# Reading an antibody interface, one mutation at a time

The target is a DUF3127 domain-containing protein, or possibly one domain of it: MEIKGRVVANLGVQKGRSKAGNEWSKATVVVEYGDQYPKKIALDNMKNADSFGALEVGTEGTFHIEVESREFNGRWYTSVNCWKWETTQQAPAQPVQQPVYQQTQAPKDDMGDPLPF

The starting antibody Fv, with heavy (H:) and light (L:) chains each numbered sequentially, is: VH: EVQLQESGPSLVKPSQTLSLTCSVTGDSVTSNLRSWIRKFPGNKLEYMGYISESGSAYYHPSLKSRISITRDTSKNQYYLQLNSVTTEDTATYYCASGSLKVWGAGTTVTVSS VL: DIVLTQSPATLSVTPGDSVSLSCRASQSINKKLHWYQQKSHESPRLLIKYASQSLSGIPSRFSGSGSGTDFTLSINSVETEDFGMYFCQQVFELPLTFGGGTKLEIK

The two are predicted to dock like this:
């Protein structure tokens, strides 16, 4: 499943420890999508949180997502995990979950510096 | 070297439409996000909006009903149109790249009878 | 909208002094804050990105710090060319917003 849209907020990288003591990182961005009735969706990434959390507000892209729900105390909670993204401002992210770091951030140029977005 | 230059009227009457042009040299207008920013008397800055590399626009919510940002790739220019101006729209208007690292020189527009 | 409050509004100093300019956000913006300088009759100039990242061509006497809601631009040993306006900008969410500015002027 994929969403084509624009990053309208970057909530940054959240870090914590599991009950087993393992450290985790999660990046969350909010994407606005849809033509006539735009909607906003929070997308998470844990495996490549630093790269996902580097997406600038205003960035357009295609976000490949997996939607999953988990039950807790009789309530169902849905998460939207972005496992791959392709943007116009940087090289496509490499979320193929390879054990070797092959992914580099898209190089910034003098005009293509994605600030403020 | 990339340069941005604003052009347009320095005086606009209330209720009229303010139209400004940003000419881009040293780069394609489509290779970066292109912004409009204004500075009011009293040094308050407002980010008005942008046109993206794909040609889609974003507008500040307070301006959304009367602002338009467009471009002409054949002229390597992008434009600001602000409808129904009042004296509160008197400001120096800047075009800038999406990184806000490169700015035009600015053009002062006065809205007055 | 995220409001950025800069203080002081005016800071009068002698060349050679070291100064700190404050920017406070109305909500946490992580490190998504930029600093700009605007001298008289010039366009704004980007000094610091993402709270603390330096840029090539910016004198090393400029530095930034902070995260969350409280941010500081520091100028170590102010030079005569440093006088002018300083603005912060949040890049955390649309609409992007600027602070009201701090005027750095000669005592």
């Amino acid at each position: 499943m994929e969403i084509k849209g624009r990053v309208v907020a970057n909530l940054g990288v959240q870090k914590g420890r599991s009950k087993a003591g393992n450290e985790w990182s999660k990046a969350t961005v909010v994407v606005e999508y849809g033509d006539q009735y735009p909607k906003k969706i929070a997308l998470d990434n844990m495996k490549n949180a630093d790269s996902f959390g580097a997406l600038e507000v205003g960035t357009e892209g295609t976000f490949h997502i997996e939607v999953e729900s988990r039950e807790f105390n009789g309530r169902w909670y849905t998460s939207v995990n972005c496992w791959k993204w392709e943007t116009t401002q940087q090289a496509p992210a490499q979320p193929v979950q390879q054990p070797v770091y092959q992914q580099t951030q898209a190089p910034k140029d003098d005009m293509g510096d994605p600030l403020p977005f | 070297e990339v340069q941005l230059q604003e052009s347009g009227p320095s005086l606009v009457k209330p209720s009229q439409t303010l139209s400004l042009t940003c000419s881009v040299t040293g780069d394609s207008v489509t290779s970066n996000l292109r912004s409009w920013i204004r500075k009011f008397p009293g040094n308050k800055l407002e980010y008005m909006g942008y046109i993206s590399e794909s040609g889609s626009a974003y507008y500040h919510p307070s301006l959304k009903s009367r602002i338009s940002i467009t471009r002409d790739t054949s002229k390597n220019q992008y434009y600001l149109q602000l409808n129904s101006v009042t004296t509160e729209d008197t400001a120096t208007y800047y075009c800038a790249s999406g990184s806000l690292k490169v700015w035009g020189a600015g053009t002062t527009v006065t809205v007055s009878s | 909208d995220i409001v950025l409050t800069q203080s002081p509004a005016t800071l009068s100093v002698t060349p050679g002094d070291s100064v700190s300019l404050s920017c406070r956000a109305s909500q946490s913006i992580n490190k998504k804050l930029h600093w700009y300088q605007q001298k008289s009759h010039e366009s704004p100039r980007l000094l610091i990105k993402y709270a603390s990242q330096s840029l090539s061509g910016i004198p090393s006497r400029f530095s930034g710090s902070g995260s969350g809601t409280d941010f500081t631009l520091s100028i170590n040993s102010v030079e005569t060319e440093d006088f002018g306006m300083y603005f912060c900008q949040q890049v955390f969410e649309l609409p992007l917003t600027f602070g009201g500015g701090t005027k750095l002027e000669i005592k």

Every structure and effect here comes from comparing computer predictions, and none has been measured.

## Trial 1: H:S99G

What would you expect from H:S99G? Expect weaker binding, according to the prediction. In the parent, here the starting design, H:Ser99 of CDR-H3 only grazes target Asp110, Asp113 and Pro114. The glycine variant has no reliable pose. Glycine may make the loop too flexible, but no contacts are available to check that.

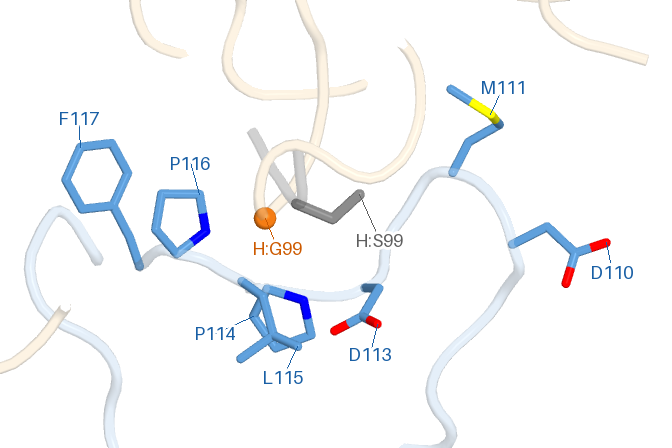
H:S99G overlaid on the parent's pose near target Asp110, Asp113 and Pro114, with the old side chain gray, the new one orange and target residues blue. Dashes in these pictures mark polar contacts in a single prediction; the discussion ignores those that don't recur across predictions.

## Trial 2: L:L96Y

Would L:L96Y make the antibody bind any differently? Yes, it is predicted to bind more weakly. L:Leu96 in CDR-L3 has no consistent contact with the target, yet tyrosine leaves the complex without a dependable pose. Perhaps the larger ring crowds neighbouring loops. Leucine stays.

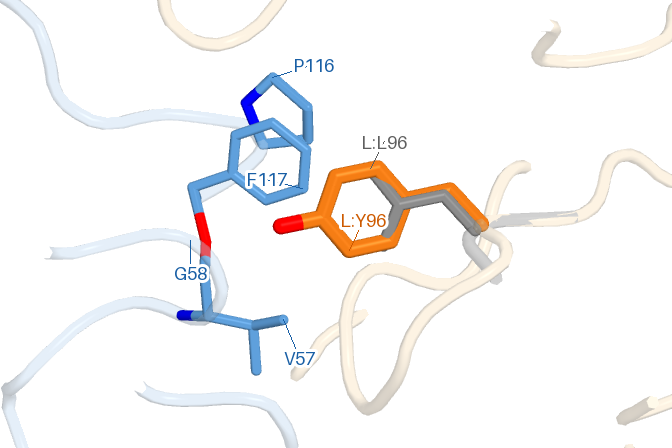
L:L96Y overlaid on the parent's pose, near target Val57 and Gly58.

## Trial 3: L:L94H

What does L:L94H do to the interaction? It loosens it, in the model. L:Leu94 of CDR-L3 forms a backbone-to-backbone hydrogen bond with target Val8 and rests against Val8 and Val57. The histidine variant cannot be placed with confidence. A polar ring may suit these greasy valines poorly, and the parent stands.

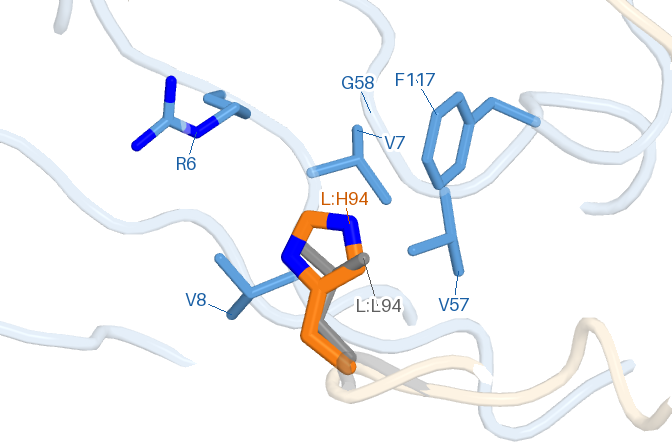
L:L94H overlaid on the parent's pose, near target Val8 and Val57.

## Trial 4: H:L33M

Does H:L33M favor binding or disfavor it? The prediction favors it strongly. H:Leu33 in CDR-H1 hardly reaches target Gly58, whereas methionine settles against it and the pose shifts. Glycine has no side chain to shield its backbone, and a long, unbranched neighbour can probably approach it more easily than forked leucine. This variant becomes the parent.

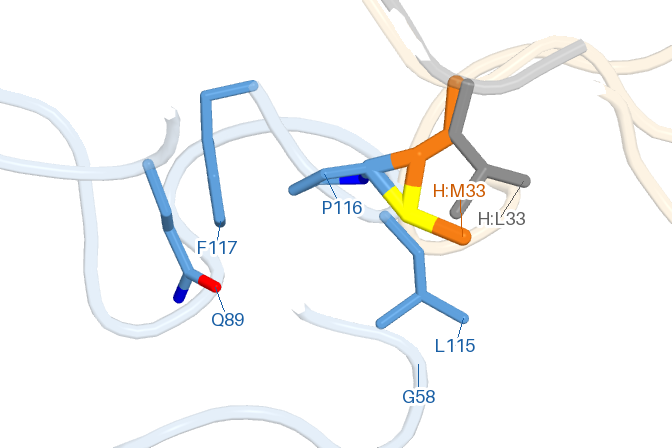
H:L33M beside target Gly58.

## Trial 5: L:E93Y

Which binds more tightly, the L:E93Y variant or the parent? The parent does, by a wide computed margin. L:Glu93 in CDR-L3 lies against target Ala9. Tyrosine keeps that contact, touches Val8 and hydrogen-bonds to Lys40. Those additions do not explain the loss, though removing a negative charge near a lysine might contribute.

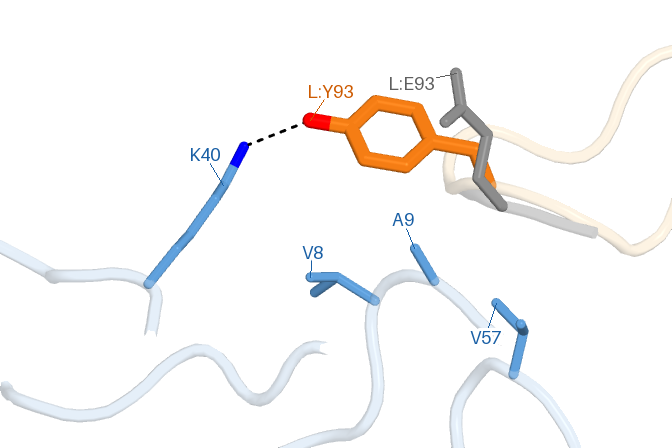
L:E93Y with target Val8, Ala9 and Lys40.

## Trial 6: H:K101E

Does H:K101E improve the fit to the target? No, predicted binding is about unchanged. Neither lysine nor glutamate at this CDR-H3 position holds a lasting contact with the target. The pose shifts and H:Ser99 gains a hydrogen bond to target Glu56, but with no net benefit, so the parent is kept.

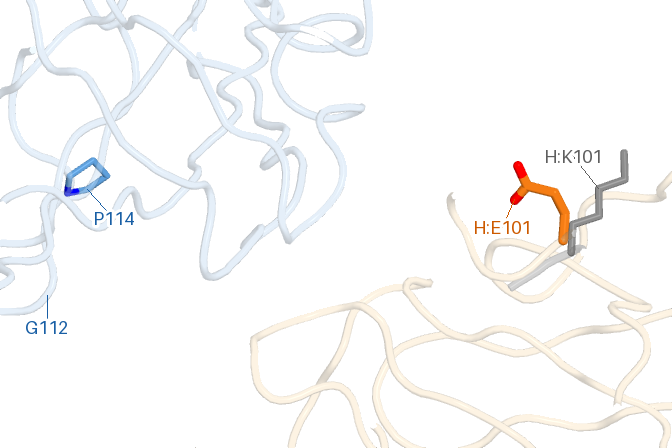
H:K101E near target Gly112 and Pro114.

## Trial 7: H:E53F

What should we expect from H:E53F? The model points to weaker binding. H:Glu53 in CDR-H2 touches target Thr88 and hydrogen-bonds to it. Phenylalanine lies against Thr88 and Gln89 in a shifted pose, but cannot make that bond. Extra surface seems a poor exchange for a polar partner on this loop, and glutamate stays.

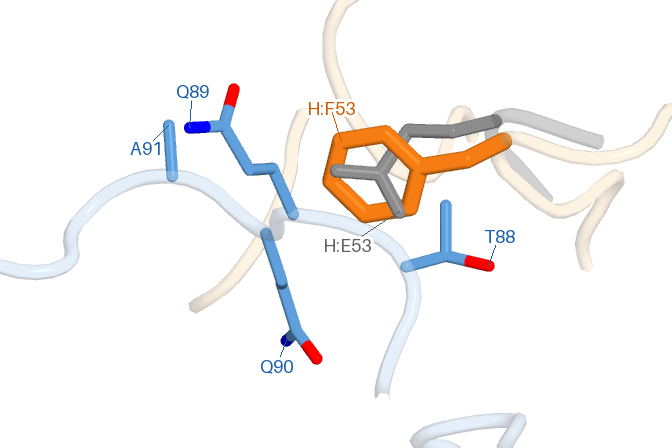
H:E53F near target Thr88 and Gln89, with the old binder overlaid on the new pose.

## Trial 8: H:M33Q

Would H:M33Q change how well the antibody binds? No, the prediction is essentially the same. Where H:Met33 nestles against target Gly58, glutamine hydrogen-bonds to that residue's backbone, and the pose shifts. The side chains are similar in length, which suggests that reach matters more here than greasiness. Methionine is retained.

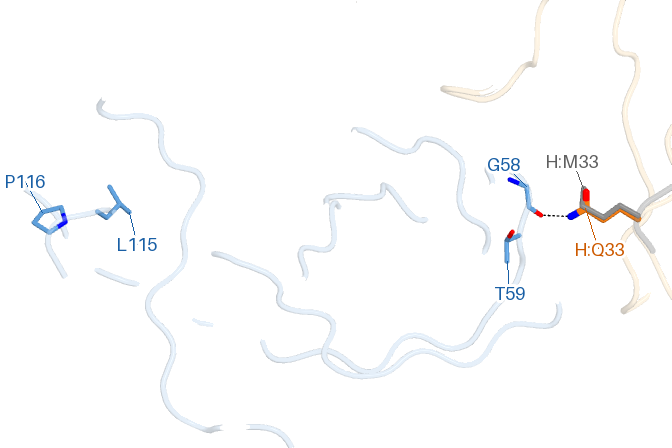
H:M33Q beside target Gly58 and Thr59.

## Trial 9: L:K32Q

What does L:K32Q do to the interaction? It tightens the modelled interaction. L:Lys32 in CDR-L1 touches target Asn10 and hydrogen-bonds to the backbone of Gly53. Glutamine bonds to the backbone of Asn10 instead and lies against Asn10 and Leu11. A neutral amide can both donate and accept hydrogen bonds, which plausibly suits this strand.

The pose also shifts: H:Ser99 gains a backbone hydrogen bond to target Glu56, L:Leu96 meets Val57, and L:Phe92 loses its packing against Asn10. The benefit may therefore be spread across the interface. This variant is the new parent.

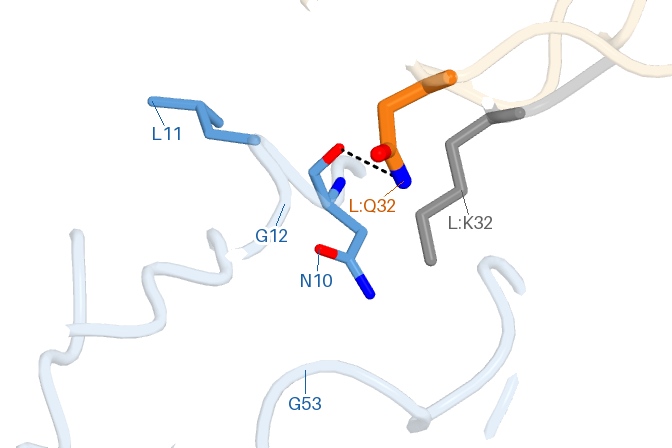
L:K32Q with target Asn10, Leu11 and Gly53.

## Trial 10: H:E53Q

Does H:E53Q help binding or hurt it? It hurts badly, in the prediction. H:Glu53 touches and hydrogen-bonds to target Thr88, while glutamine keeps no stable target contact and the pose moves. Since the shapes are nearly identical, the charged carboxylate, a stronger hydrogen-bond acceptor, is probably what matters. The parent stands.

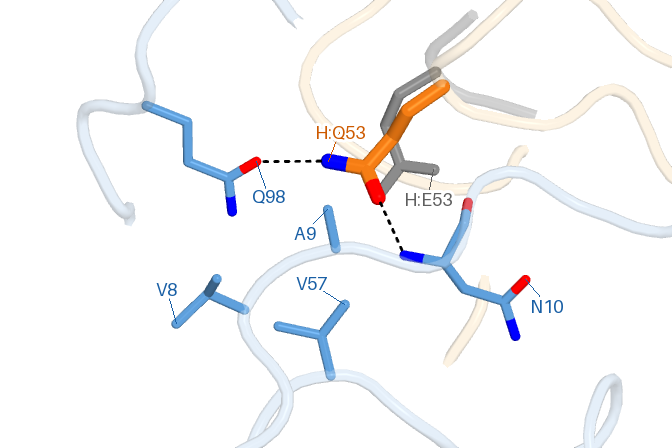
H:E53Q with target Val8, Ala9, Asn10, Val57 and Gln98, the old binder overlaid on the new pose.

## Trial 11: H:E53D

Which holds the target more tightly, the H:E53D variant or the parent? Neither, as their predictions look equivalent. Aspartate preserves both the packing and the hydrogen bond that H:Glu53 makes with target Thr88. Together with phenylalanine and glutamine, this suggests that the position needs an acid and tolerates a shorter one. Glutamate remains.

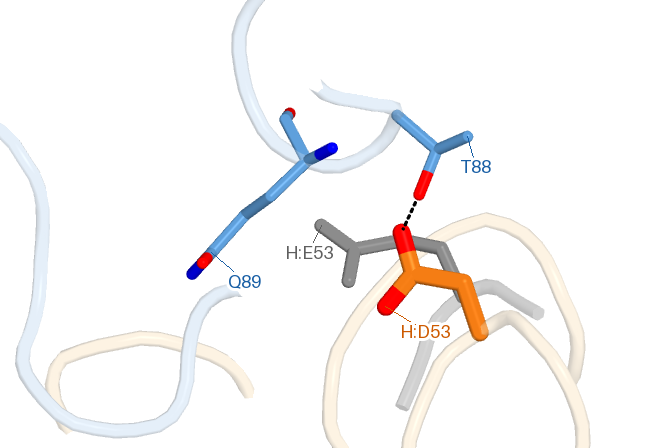
H:E53D beside target Thr88 and Gln89.

## Trial 12: H:S52H

Does H:S52H make the surfaces more complementary? No, computed binding worsens. H:Ser52 in CDR-H2 hydrogen-bonds to target Glu60. Histidine lies against Glu60, bonds to its backbone and also bonds to Thr88, with a shift in pose. The ring may displace an arrangement that a small hydroxyl serves better, so serine stays.

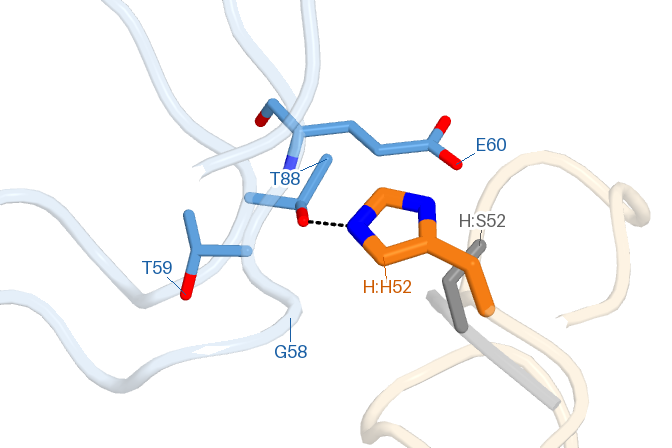
H:S52H with target Glu60 and Thr88.

## Trial 13: L:F92M

What would you anticipate from L:F92M? Weaker binding is predicted. L:Phe92 in CDR-L3 pairs its backbone with that of target Asn10 and leans on Leu11. Methionine does the same, and L:Gln32 even gains contact with Gly12. The contacts do not account for the loss, although a rigid ring may cover Leu11 better. Phenylalanine is kept.

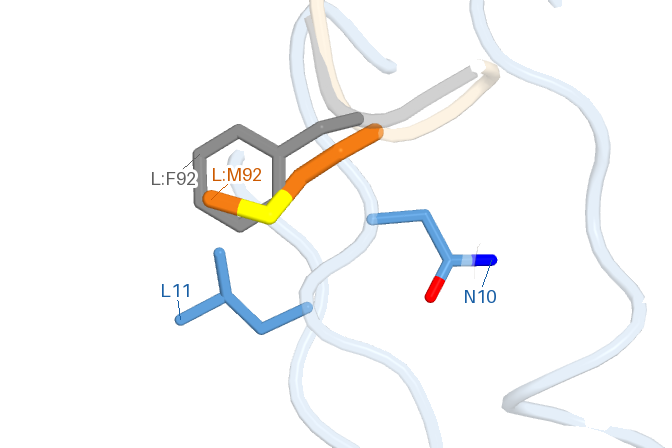
L:F92M beside target Asn10 and Leu11.

## Trial 14: H:M33S

Would H:M33S bind any differently from the parent? Yes, far more weakly, by the model's estimate. H:Met33 now rests against target Glu56 and Gly58, while serine makes no persistent target contact. Polarity alone is an unlikely cause, since glutamine was tolerated. Serine is probably just too short, and methionine stays.

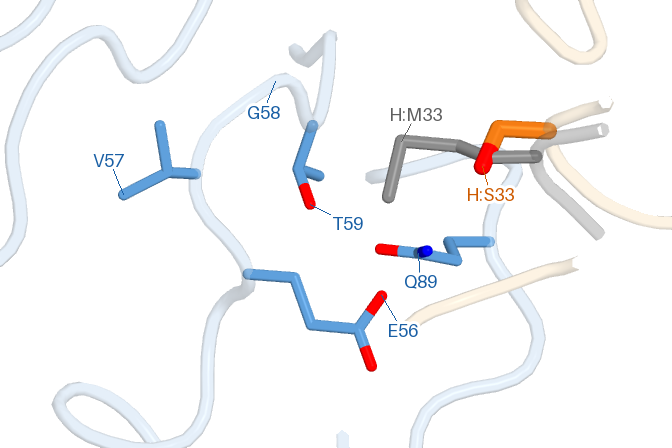
H:M33S near target Glu56 and Gly58.

## Trial 15: H:S56H

What does H:S56H do to the interaction? Nothing notable, as predicted binding holds. H:Ser56 in CDR-H2 hydrogen-bonds to target Glu60, and histidine keeps a bond to that residue while also lying against it. There seems to be more room here than at H:Ser52, but filling it earns nothing, and the parent is unchanged.

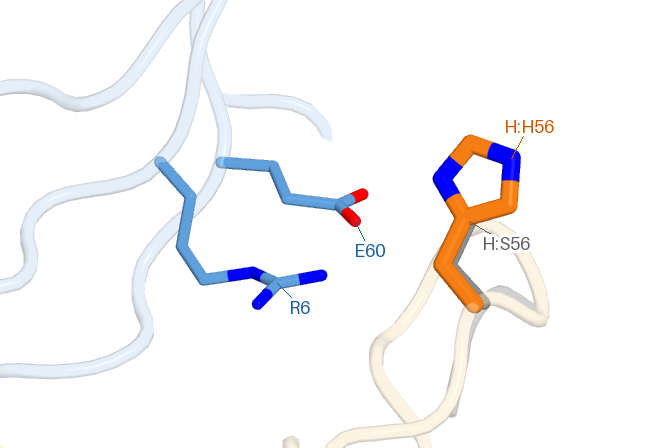
H:S56H with target Arg6 and Glu60.

## Trial 16: L:L94W

Does L:L94W favor binding or work against it? The model favors it. Tryptophan keeps the backbone hydrogen bond to target Val8 but loses leucine's packing against Val8 and Val57. Elsewhere, H:Tyr58 now touches and hydrogen-bonds to target Glu60, while H:Ser99 loses its backbone bond to Glu56.

The gain may thus be indirect, with the bulky indole helping to position H:Tyr58. Histidine's earlier setback evidently does not rule out every ring here, and tryptophan is larger and more hydrophobic. This variant becomes the parent.

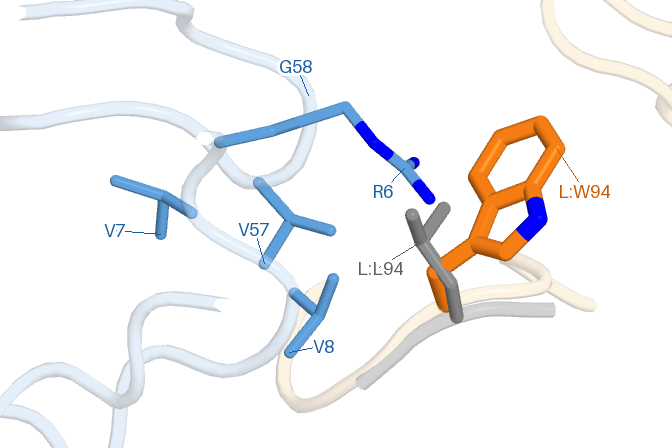
L:L94W near target Arg6, Val8 and Val57.

## Trial 17: H:Y58E

Which binds more tightly, the H:Y58E variant or the parent? The parent is predicted to, by far. H:Tyr58 in CDR-H2 lies against target Arg6 and Glu60 and hydrogen-bonds to Glu60. Glutamate trades this for a salt bridge with Arg6. L:Gln32 gains contact with target Gly12, but H:Tyr50 loses its hydrogen bond to the Gly58 backbone. The salt bridge apparently cannot replace a ring that spans both charges.

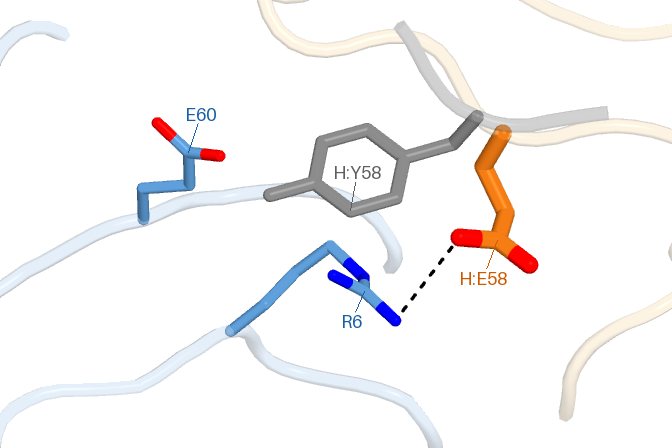
H:Y58E with target Arg6 and Glu60.

## Trial 18: H:Y58R

Does H:Y58R improve complementarity? No, modelled binding worsens greatly. Arginine gives up tyrosine's contacts and puts a positive charge near target Arg6. H:Tyr50 again loses its bond to target Gly58, and gains elsewhere do not compensate: H:Ser56 bonds to Glu60, H:Ser99 bonds to Glu56, and L:Gln32 touches Gly12. Repulsion may contribute, but since both charges fare badly, losing tyrosine is the likelier shared cause. The parent stands.

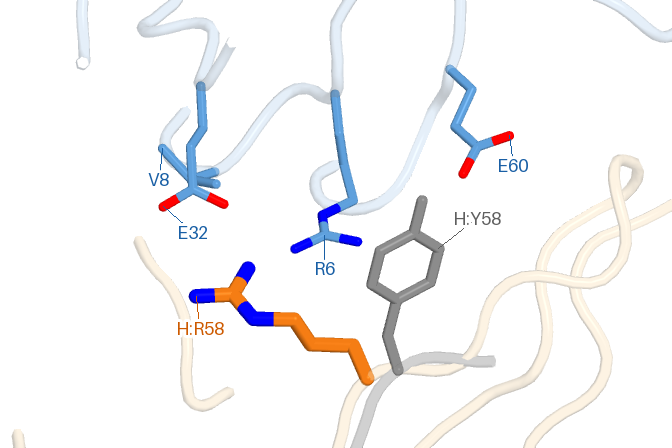
H:Y58R with target Arg6 and Glu60.

## What this target wants

The best design carries H:L33M/L:K32Q/L:L94W and is predicted to bind far better than the start, with a confidently modelled interface.

Its sequence is: VH: EVQLQESGPSLVKPSQTLSLTCSVTGDSVTSNMRSWIRKFPGNKLEYMGYISESGSAYYHPSLKSRISITRDTSKNQYYLQLNSVTTEDTATYYCASGSLKVWGAGTTVTVSS VL: DIVLTQSPATLSVTPGDSVSLSCRASQSINKQLHWYQQKSHESPRLLIKYASQSLSGIPSRFSGSGSGTDFTLSINSVETEDFGMYFCQQVFEWPLTFGGGTKLEIK

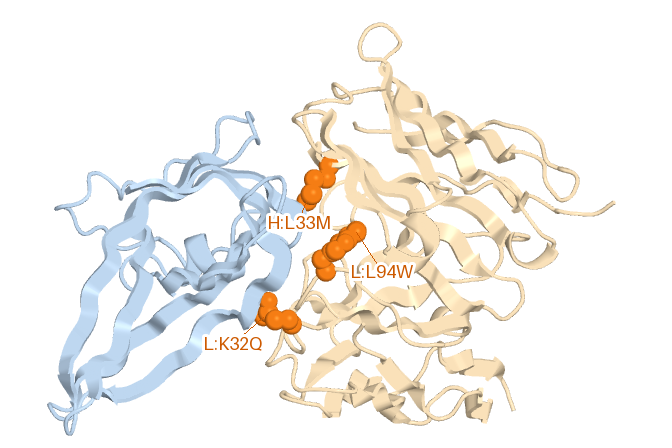
The final complex, with the target pale blue, the binder pale orange and the side chains that differ from the start as orange spheres.

Along the target strand from Val8 to Leu11, the predictions favor hydrogen bonds to the backbone, made by L:Trp94, L:Phe92, L:Gln32 and L:Asn30. They prefer a neutral amide at L:32, phenylalanine against Leu11 at L:92, glutamate beside Ala9 at L:93 and a large hydrophobic ring at L:94. L:Leu96 covers target Val57.

On the heavy chain, they favor a long, unbranched side chain at H:33 to reach target Gly58, whose backbone also bonds to H:Tyr50. Target Glu60 is met by the hydroxyls of H:Ser52, H:Ser54 and H:Tyr58, with that tyrosine also covering Arg6. Target Thr88 is best served by an acid at H:53.

The predictions disfavor shortening H:33 to serine, neutralizing H:53, putting either charge at H:58, histidine at H:52 or L:94, tyrosine at L:93 or L:96, and glycine at H:99. Added contacts alone are a poor guide here, since several variants gain them and are still predicted to bind more weakly.